# Substitutions at a modelled nanobody–thioredoxin interface

The target was thioredoxin, a small thiol–disulfide redox protein.

Target sequence: MEIKILGSGCPNCIRLEKTVVEALKGLGKEEKVEKVTDYVDIVSYGVMSTPALVIDGKVIFSGQVPSLQKITEYLK

Starting nanobody (VHH): EVQLVESGGGLVQPGGSLTLSCAASGSISNFDVMAWYRQAPGKKRELVAGISLSGRAVYMDSVKGRFTISRDNAKNSVYLQMNSLRAEDTAVYYCTAFKARGDTGYLEPYWGQGTLVTVSS

Predicted starting complex, target first:
């Protein structure tokens, strides 16, 4: 599983990163979480709002920080 | 508010070259990304190339090695050099600017009017 978080240091970007890390711990998974912070790369995913979550090359959502429960469901 | 005006489109034979220019009404240093998009009839608009404030460029795979994006901050202009043109490059090309809204994370787009490139024998 390849996990990327698109965004650069905004409060919601930090919250998403923390939520993803917590969800992985709850699932007992040790997955690499990559941060994509350069706006030219972020735009290349077709995303207009950060933070965004990308799993295995697919944008799952953008412009929001879902609940821990929802994030856990995406990461199963 | 910025206005973006493209020029340099036209009819060209396969294997030919064109240079697209984008003139901005204000400083392009105010934008986080400058880019070229294209839209062929019946297709979704797609990113062709983008360039960051620092000058780092990205390209869609099908144009790598053939197209070059560049920026000239002093002239408030962005260029797309298109070489080795193919029929599938036929599209309306749009100059685009993105400004990041740091408080919301939104990348606000500003679009030009488009310039038509036709690659045909």
């Amino acid at each position: 599983m390849e996990i990327k978080i698109l965004g650069s240091g905004c409060p919601n970007c930090i919250r998403l990163e923390k939520t993803v890390v917590e969800a992985l711990k709850g699932l007992g998974k040790e997955e690499k979480v990559e941060k994509v912070t350069d706006y030219v790369d972020i735009v290349s995913y077709g995303v207009m709002s950060t933070p965004a979550l990308v799993i295995d090359g697919k944008v799952i959502f953008s412009g929001q920080v879902p609940s821990l429960q929802k994030i856990t469901e995406y990461l199963k | 508010e910025v206005q973006l005006v493209e020029s340099g489109g036209g009819l060209v034979q396969p294997g030919g070259s064109l240079t697209l220019s984008c003139a901005a009404s204000g400083s392009i240093s105010n934008f986080d990304v400058m880019a070229w998009y294209r839209q062929a009839p019946g297709k979704k608009r797609e990113l062709v190339a983008g360039i960051s404030l620092s000058g780092r460029a990205v390209y869609m795979d099908s144009v790598k090695g053939r197209f070059t994006i560049s920026r000239d901050n002093a002239k408030n202009s962005v260029y797309l050099q298109m070489n080795s043109l193919r029929a599938e490059d036929t599209a309306v090309y749009y100059c685009t600017a993105f400004k990041a809204r740091g408080d919301t994370g939104y990348l606000e787009p500003y679009w030009g009017q488009g310039t038509l490139v036709t690659v045909s024998s």

The site centred on a short target helix presenting Tyr39, Val40 and Val43, with acidic Asp38 and Asp41 alongside and a following loop carrying Met48 and Thr50. Numbering is sequential along each chain, without an antibody scheme, and residues belong to the binder unless labelled as the target's.

All structures and effects came from computation, not experiment. Each candidate was compared with its parent, the best design at that point, and its substitutions were discarded unless described as kept.

## G105N and L107W

With G105N and L107W, predicted affinity fell. In CDR3, Asn105 reached target Asn12 and Pro51 but lost part of glycine's hydrogen bonding to target Thr50. Trp107 spread onto target Ile42, Val43, Ser49 and Thr50 while giving up leucine's contact with target Tyr39. The broader coverage apparently did not compensate.

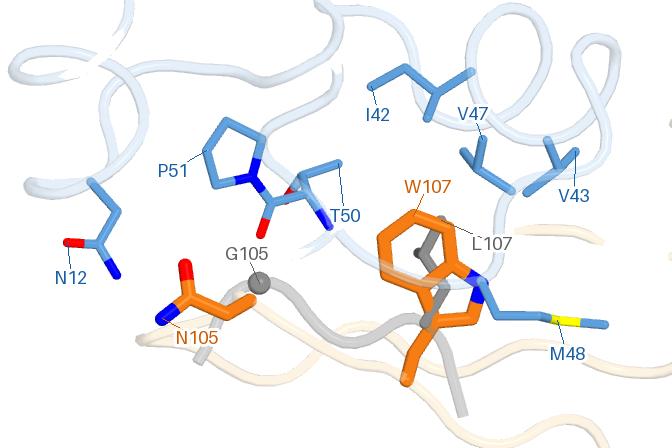
L107W and G105N (old side chains gray, new orange) with target Asn12, Val43, Met48 and Thr50 (blue). Here and below, any dashes link polar atoms that lie close in one sampled model; the description keeps to bonds found in a majority of the models.

## I51P, R56F and F98V

Combining I51P, R56F and F98V greatly weakened the modelled interaction, and no reliable binding geometry emerged. Phenylalanine cannot reproduce the salt bridges from CDR2 Arg56 to target Asp38 and Asp41. Valine offers less reach than Phe98 toward target Val43 and Met48, and proline may have distorted CDR2.

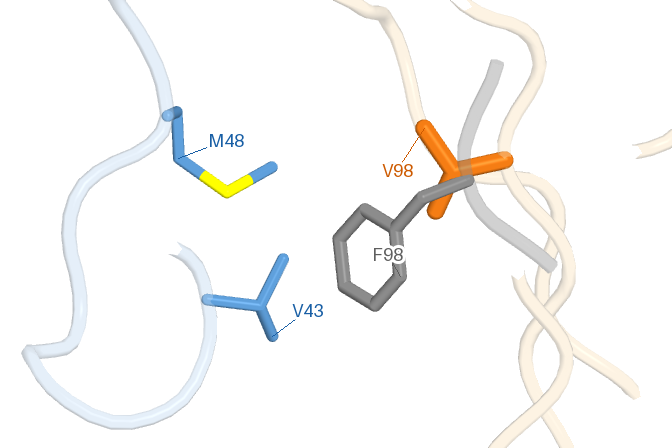
F98V superimposed on the parent's pose, beside target Val43 and Met48.

## G102E and L107I

The G102E and L107I candidate outperformed its parent in silico. Ile107 retained leucine's packing against target Tyr39 and Met48 and the backbone hydrogen bond to the latter, while adding target Val43. Gly102 had grazed target Cys10, whereas Glu102 found no lasting partner. Fuller hydrophobic packing may have helped, but neither substitution was isolated. Both were kept.

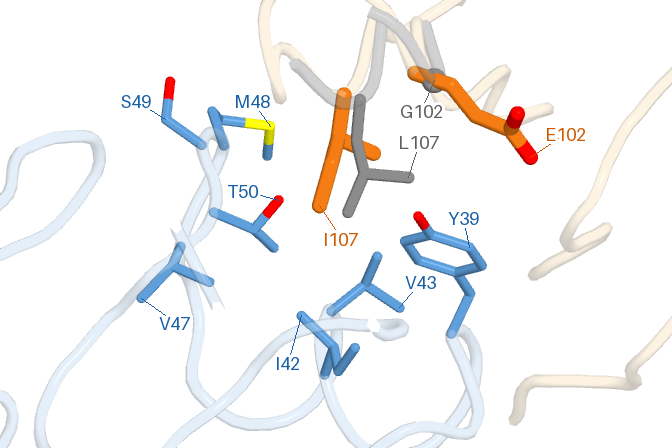
L107I and G102E with target Tyr39, Val43 and Met48.

## D32E, I51T and S52R

Predicted affinity fell steeply with D32E, I51T and S52R, and the binder's placement became uncertain. Asp32 in CDR1 had rested against target Tyr39, and Ser52 in CDR2 against target Val40, which Ile51 only brushed. Longer side chains at 32 and 52 may have crowded the helix.

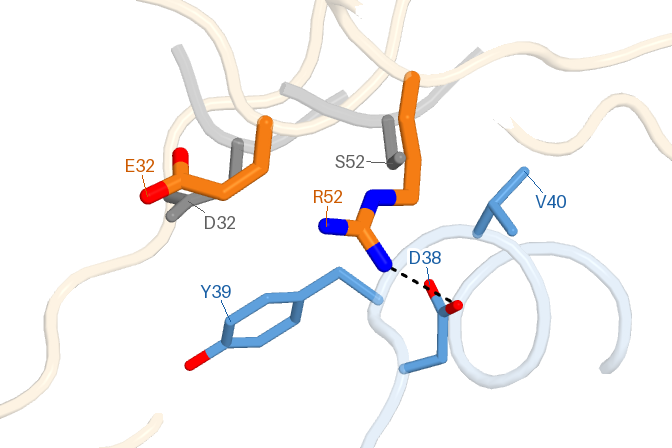
S52R and D32E with target Asp38, Tyr39 and Val40.

## F98I, D103F and I107L

Together, F98I, D103F and I107L were predicted to strengthen binding. Ile98 held target Val43 but lost target Met48, the restored Leu107 released target Val43, and position 103 had no steady contact before or after. These contacts did not explain the gain. All three were kept alongside Glu102.

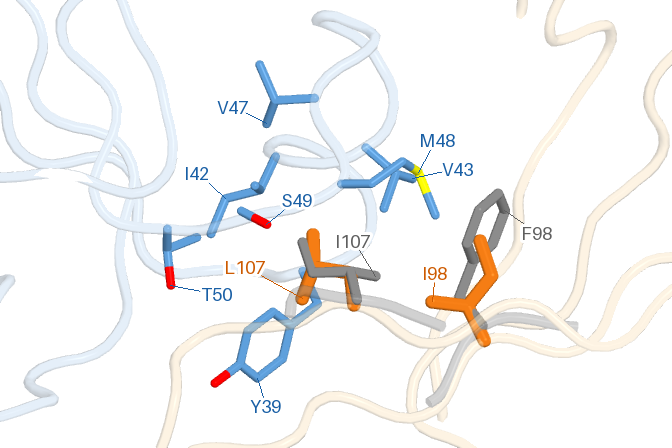
I107L and F98I with target Tyr39, Val43 and Met48.

## R56K and A100D

The modelled interaction got weaker with R56K and A100D. Lys56 lay against target Val40 and paired with target Asp41, but the bridge to target Asp38 disappeared. Arginine's broad guanidinium group probably spans the two carboxylates better than lysine's amine. The decline came despite a new hydrogen bond from Asp100 to target Tyr39.

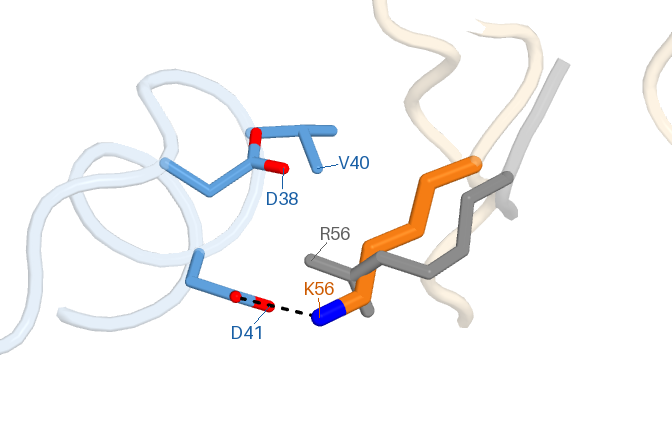
R56K with target Asp38, Val40 and Asp41.

## D32T, R56Y and A100S

The candidate carrying D32T, R56Y and A100S markedly underperformed in silico. Thr32 and Ser100 stayed against target Tyr39. Tyr56 touched both target aspartates and hydrogen-bonded to Asp41, but its neutral ring could not replace the salt bridges, a likely cost. Ser52 also lost contact with target Val40.

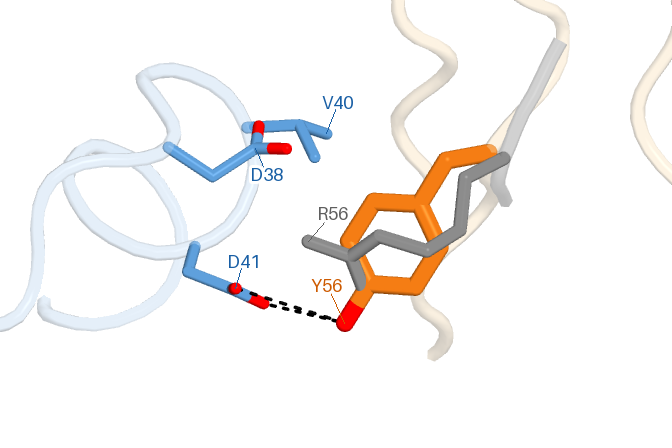
R56Y with target Asp38, Val40 and Asp41.

## R56I and A100G

R56I with A100G lowered predicted affinity. Ile56 gave up both salt bridges and only skimmed target Val40, while Gly100, lacking alanine's methyl group, scarcely reached target Tyr39. Either loss could have contributed.

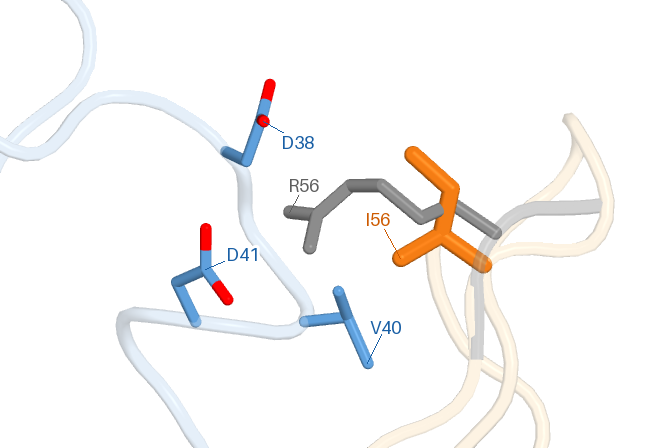
R56I with target Asp38, Val40 and Asp41.

## S52R and L107I

S52R and L107I were predicted to weaken binding greatly. Arg52 exchanged serine's packing against target Val40 for a salt bridge to target Asp38, and Asp32 left target Tyr39. Ile107 made the same contacts as in the earlier favorable candidate, so the bulky arginine was the likelier cause.

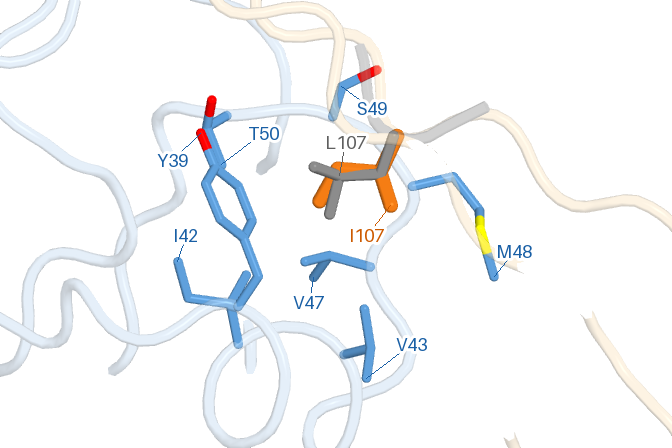
L107I with target Tyr39, Val43 and Met48.

## V33R and V58M

With V33R and V58M, the modelled interaction became much weaker and its geometry unreliable. Both valines had lain against target Val40, and Val33 also against target Tyr39. Longer side chains, especially a charged one, probably fitted this hydrophobic surface poorly.

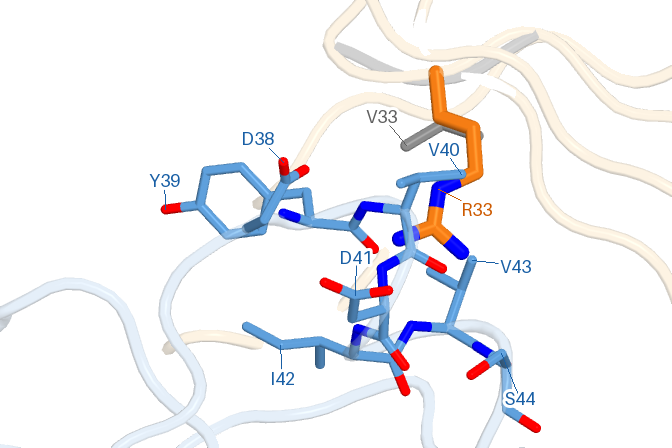
V33R superimposed on the parent's pose, beside target Tyr39, Val40 and Val43.

## D32G, S52K and Y106N

A large fall in predicted affinity followed D32G, S52K and Y106N. Lys52 stayed against target Val40 and bridged to target Asp38, but Gly32 lost target Tyr39, and Ile98 shifted from target Val43 to Met48. Position 106 remained peripheral. Again, a new salt bridge from position 52 was insufficient.

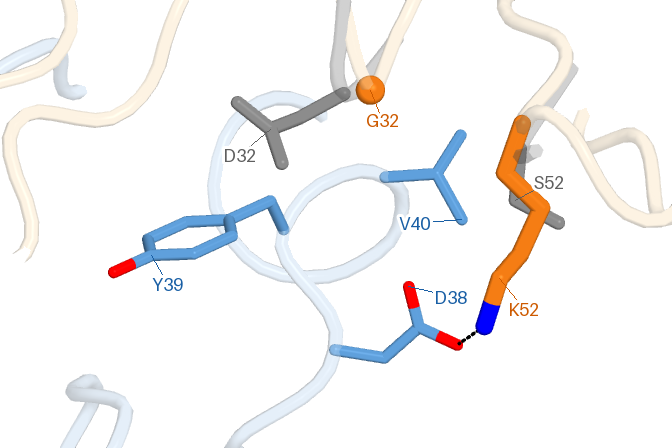
S52K and D32G with target Asp38, Tyr39 and Val40.

## V33M, G105N and L107V

The V33M, G105N and L107V candidate substantially underperformed in silico and could not be placed with confidence. The original residues had gripped both the target helix and the backbone of target Met48 and Thr50. Changing their sizes may have disturbed both attachments.

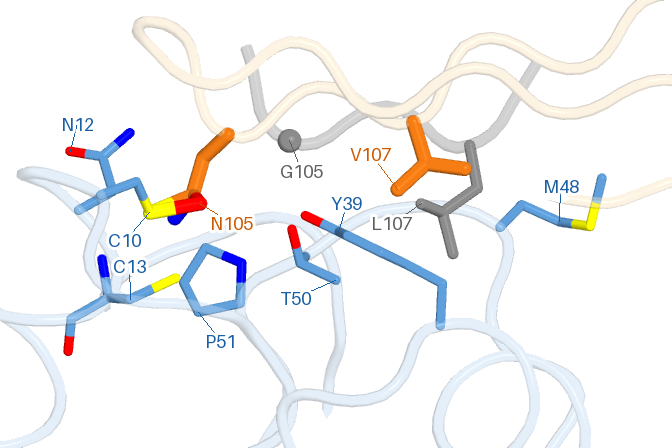
G105N and L107V with target Asn12, Tyr39, Met48 and Thr50.

## V58E and I98A

V58E and I98A sharply reduced predicted affinity, leaving no dependable model of the complex. Glutamate put a charge where valine had met target Val40, possibly repelling nearby target Asp41. Alanine probably lacked isoleucine's reach to target Val43.

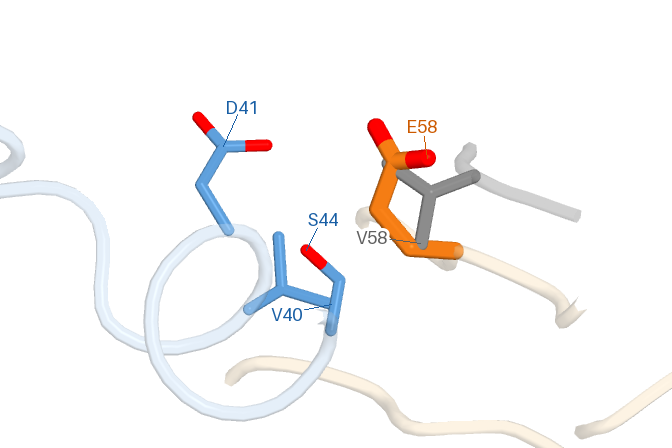
V58E with target Val40, Asp41 and Ser44.

## D32P, R56K and Y106F

Binding was predicted to weaken with D32P, R56K and Y106F. Pro32 preserved packing against target Tyr39, and Phe106, like tyrosine, only brushed target Met48 and Ser49. Lys56 again lacked the bridge to target Asp38, the most plausible cause.

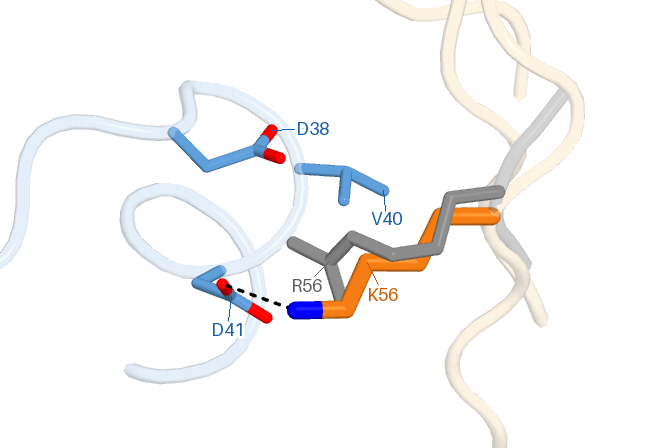
R56K beside target Asp38, Val40 and Asp41.

## I51L, S52N and I98E

I51L, S52N and I98E made the modelled interaction far weaker. Leu51 remained marginal, and Asn52 added a hydrogen bond to target Asp38 while staying against target Val40. Glu98 met target Met48 instead of Val43, and a carboxylate beside these nonpolar residues was probably costly.

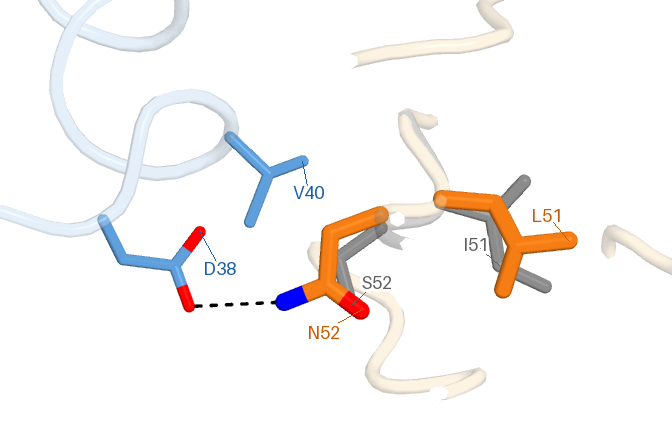
S52N and I51L with target Asp38 and Val40.

## I51L, R101Y and T104S

Predicted affinity rose with I51L, R101Y and T104S. Like their predecessors, Leu51 grazed target Val40, Ser104 grazed target Thr50, and Tyr101 had no stable partner. However, Phe103 now settled against target Pro11, suggesting an indirect effect on CDR3 shape. All three were kept.

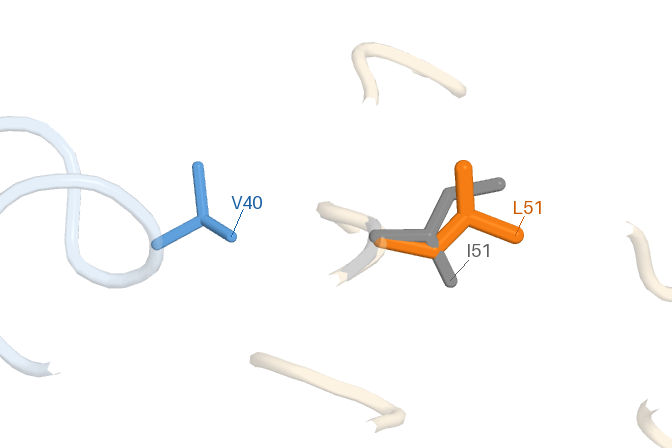
I51L with target Val40.

## R56K, I98L and F103Y

The R56K, I98L and F103Y candidate underperformed in silico. Lys56 bridged to target Asp41 alone. Leu98 retained target Val43 but lost target Met48, which Ile98 reached in this parent, and the more polar Tyr103 only skimmed target Pro11. Each loss may have contributed.

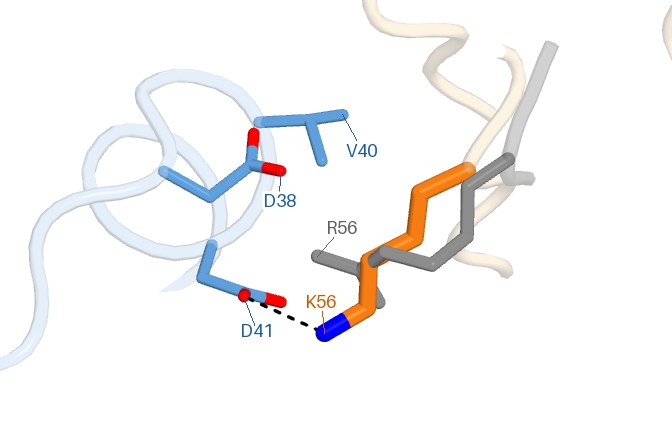
R56K near target Asp38, Val40 and Asp41.

## The final design and the target's preferences

The best design carried I51L, F98I, R101Y, G102E, D103F and T104S. It far outperformed the starting nanobody in silico, and its interface was confidently predicted.

Final sequence: EVQLVESGGGLVQPGGSLTLSCAASGSISNFDVMAWYRQAPGKKRELVAGLSLSGRAVYMDSVKGRFTISRDNAKNSVYLQMNSLRAEDTAVYYCTAIKAYEFSGYLEPYWGQGTLVTVSS

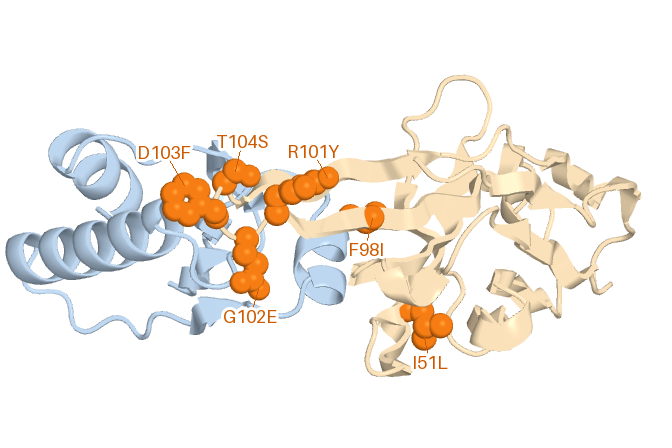
The final complex, with thioredoxin pale blue, the nanobody pale orange and side chains differing from the start as orange spheres.

Because substitutions always came in groups, individual preferences are inferences. The predictions favored Arg56 spanning target Asp38 and Asp41, with compact Val33, Ser52 and Val58 around target Val40. They also favored Asp32 and Ala100 against target Tyr39, and branched hydrophobic residues at 98 and 107 covering target Tyr39, Val43 and Met48. Gly105 and Leu107 supplied backbone hydrogen bonds to the target loop, while Phe103 offered a nonpolar ring to target Pro11.

The predictions argued against replacing Arg56, even with lysine, enlarging positions 33, 52, 58 or 105, and placing charges at 33, 58 or 98. Gains accompanied hydrophobic exchanges and peripheral substitutions that preserved the central salt bridges and backbone pairing.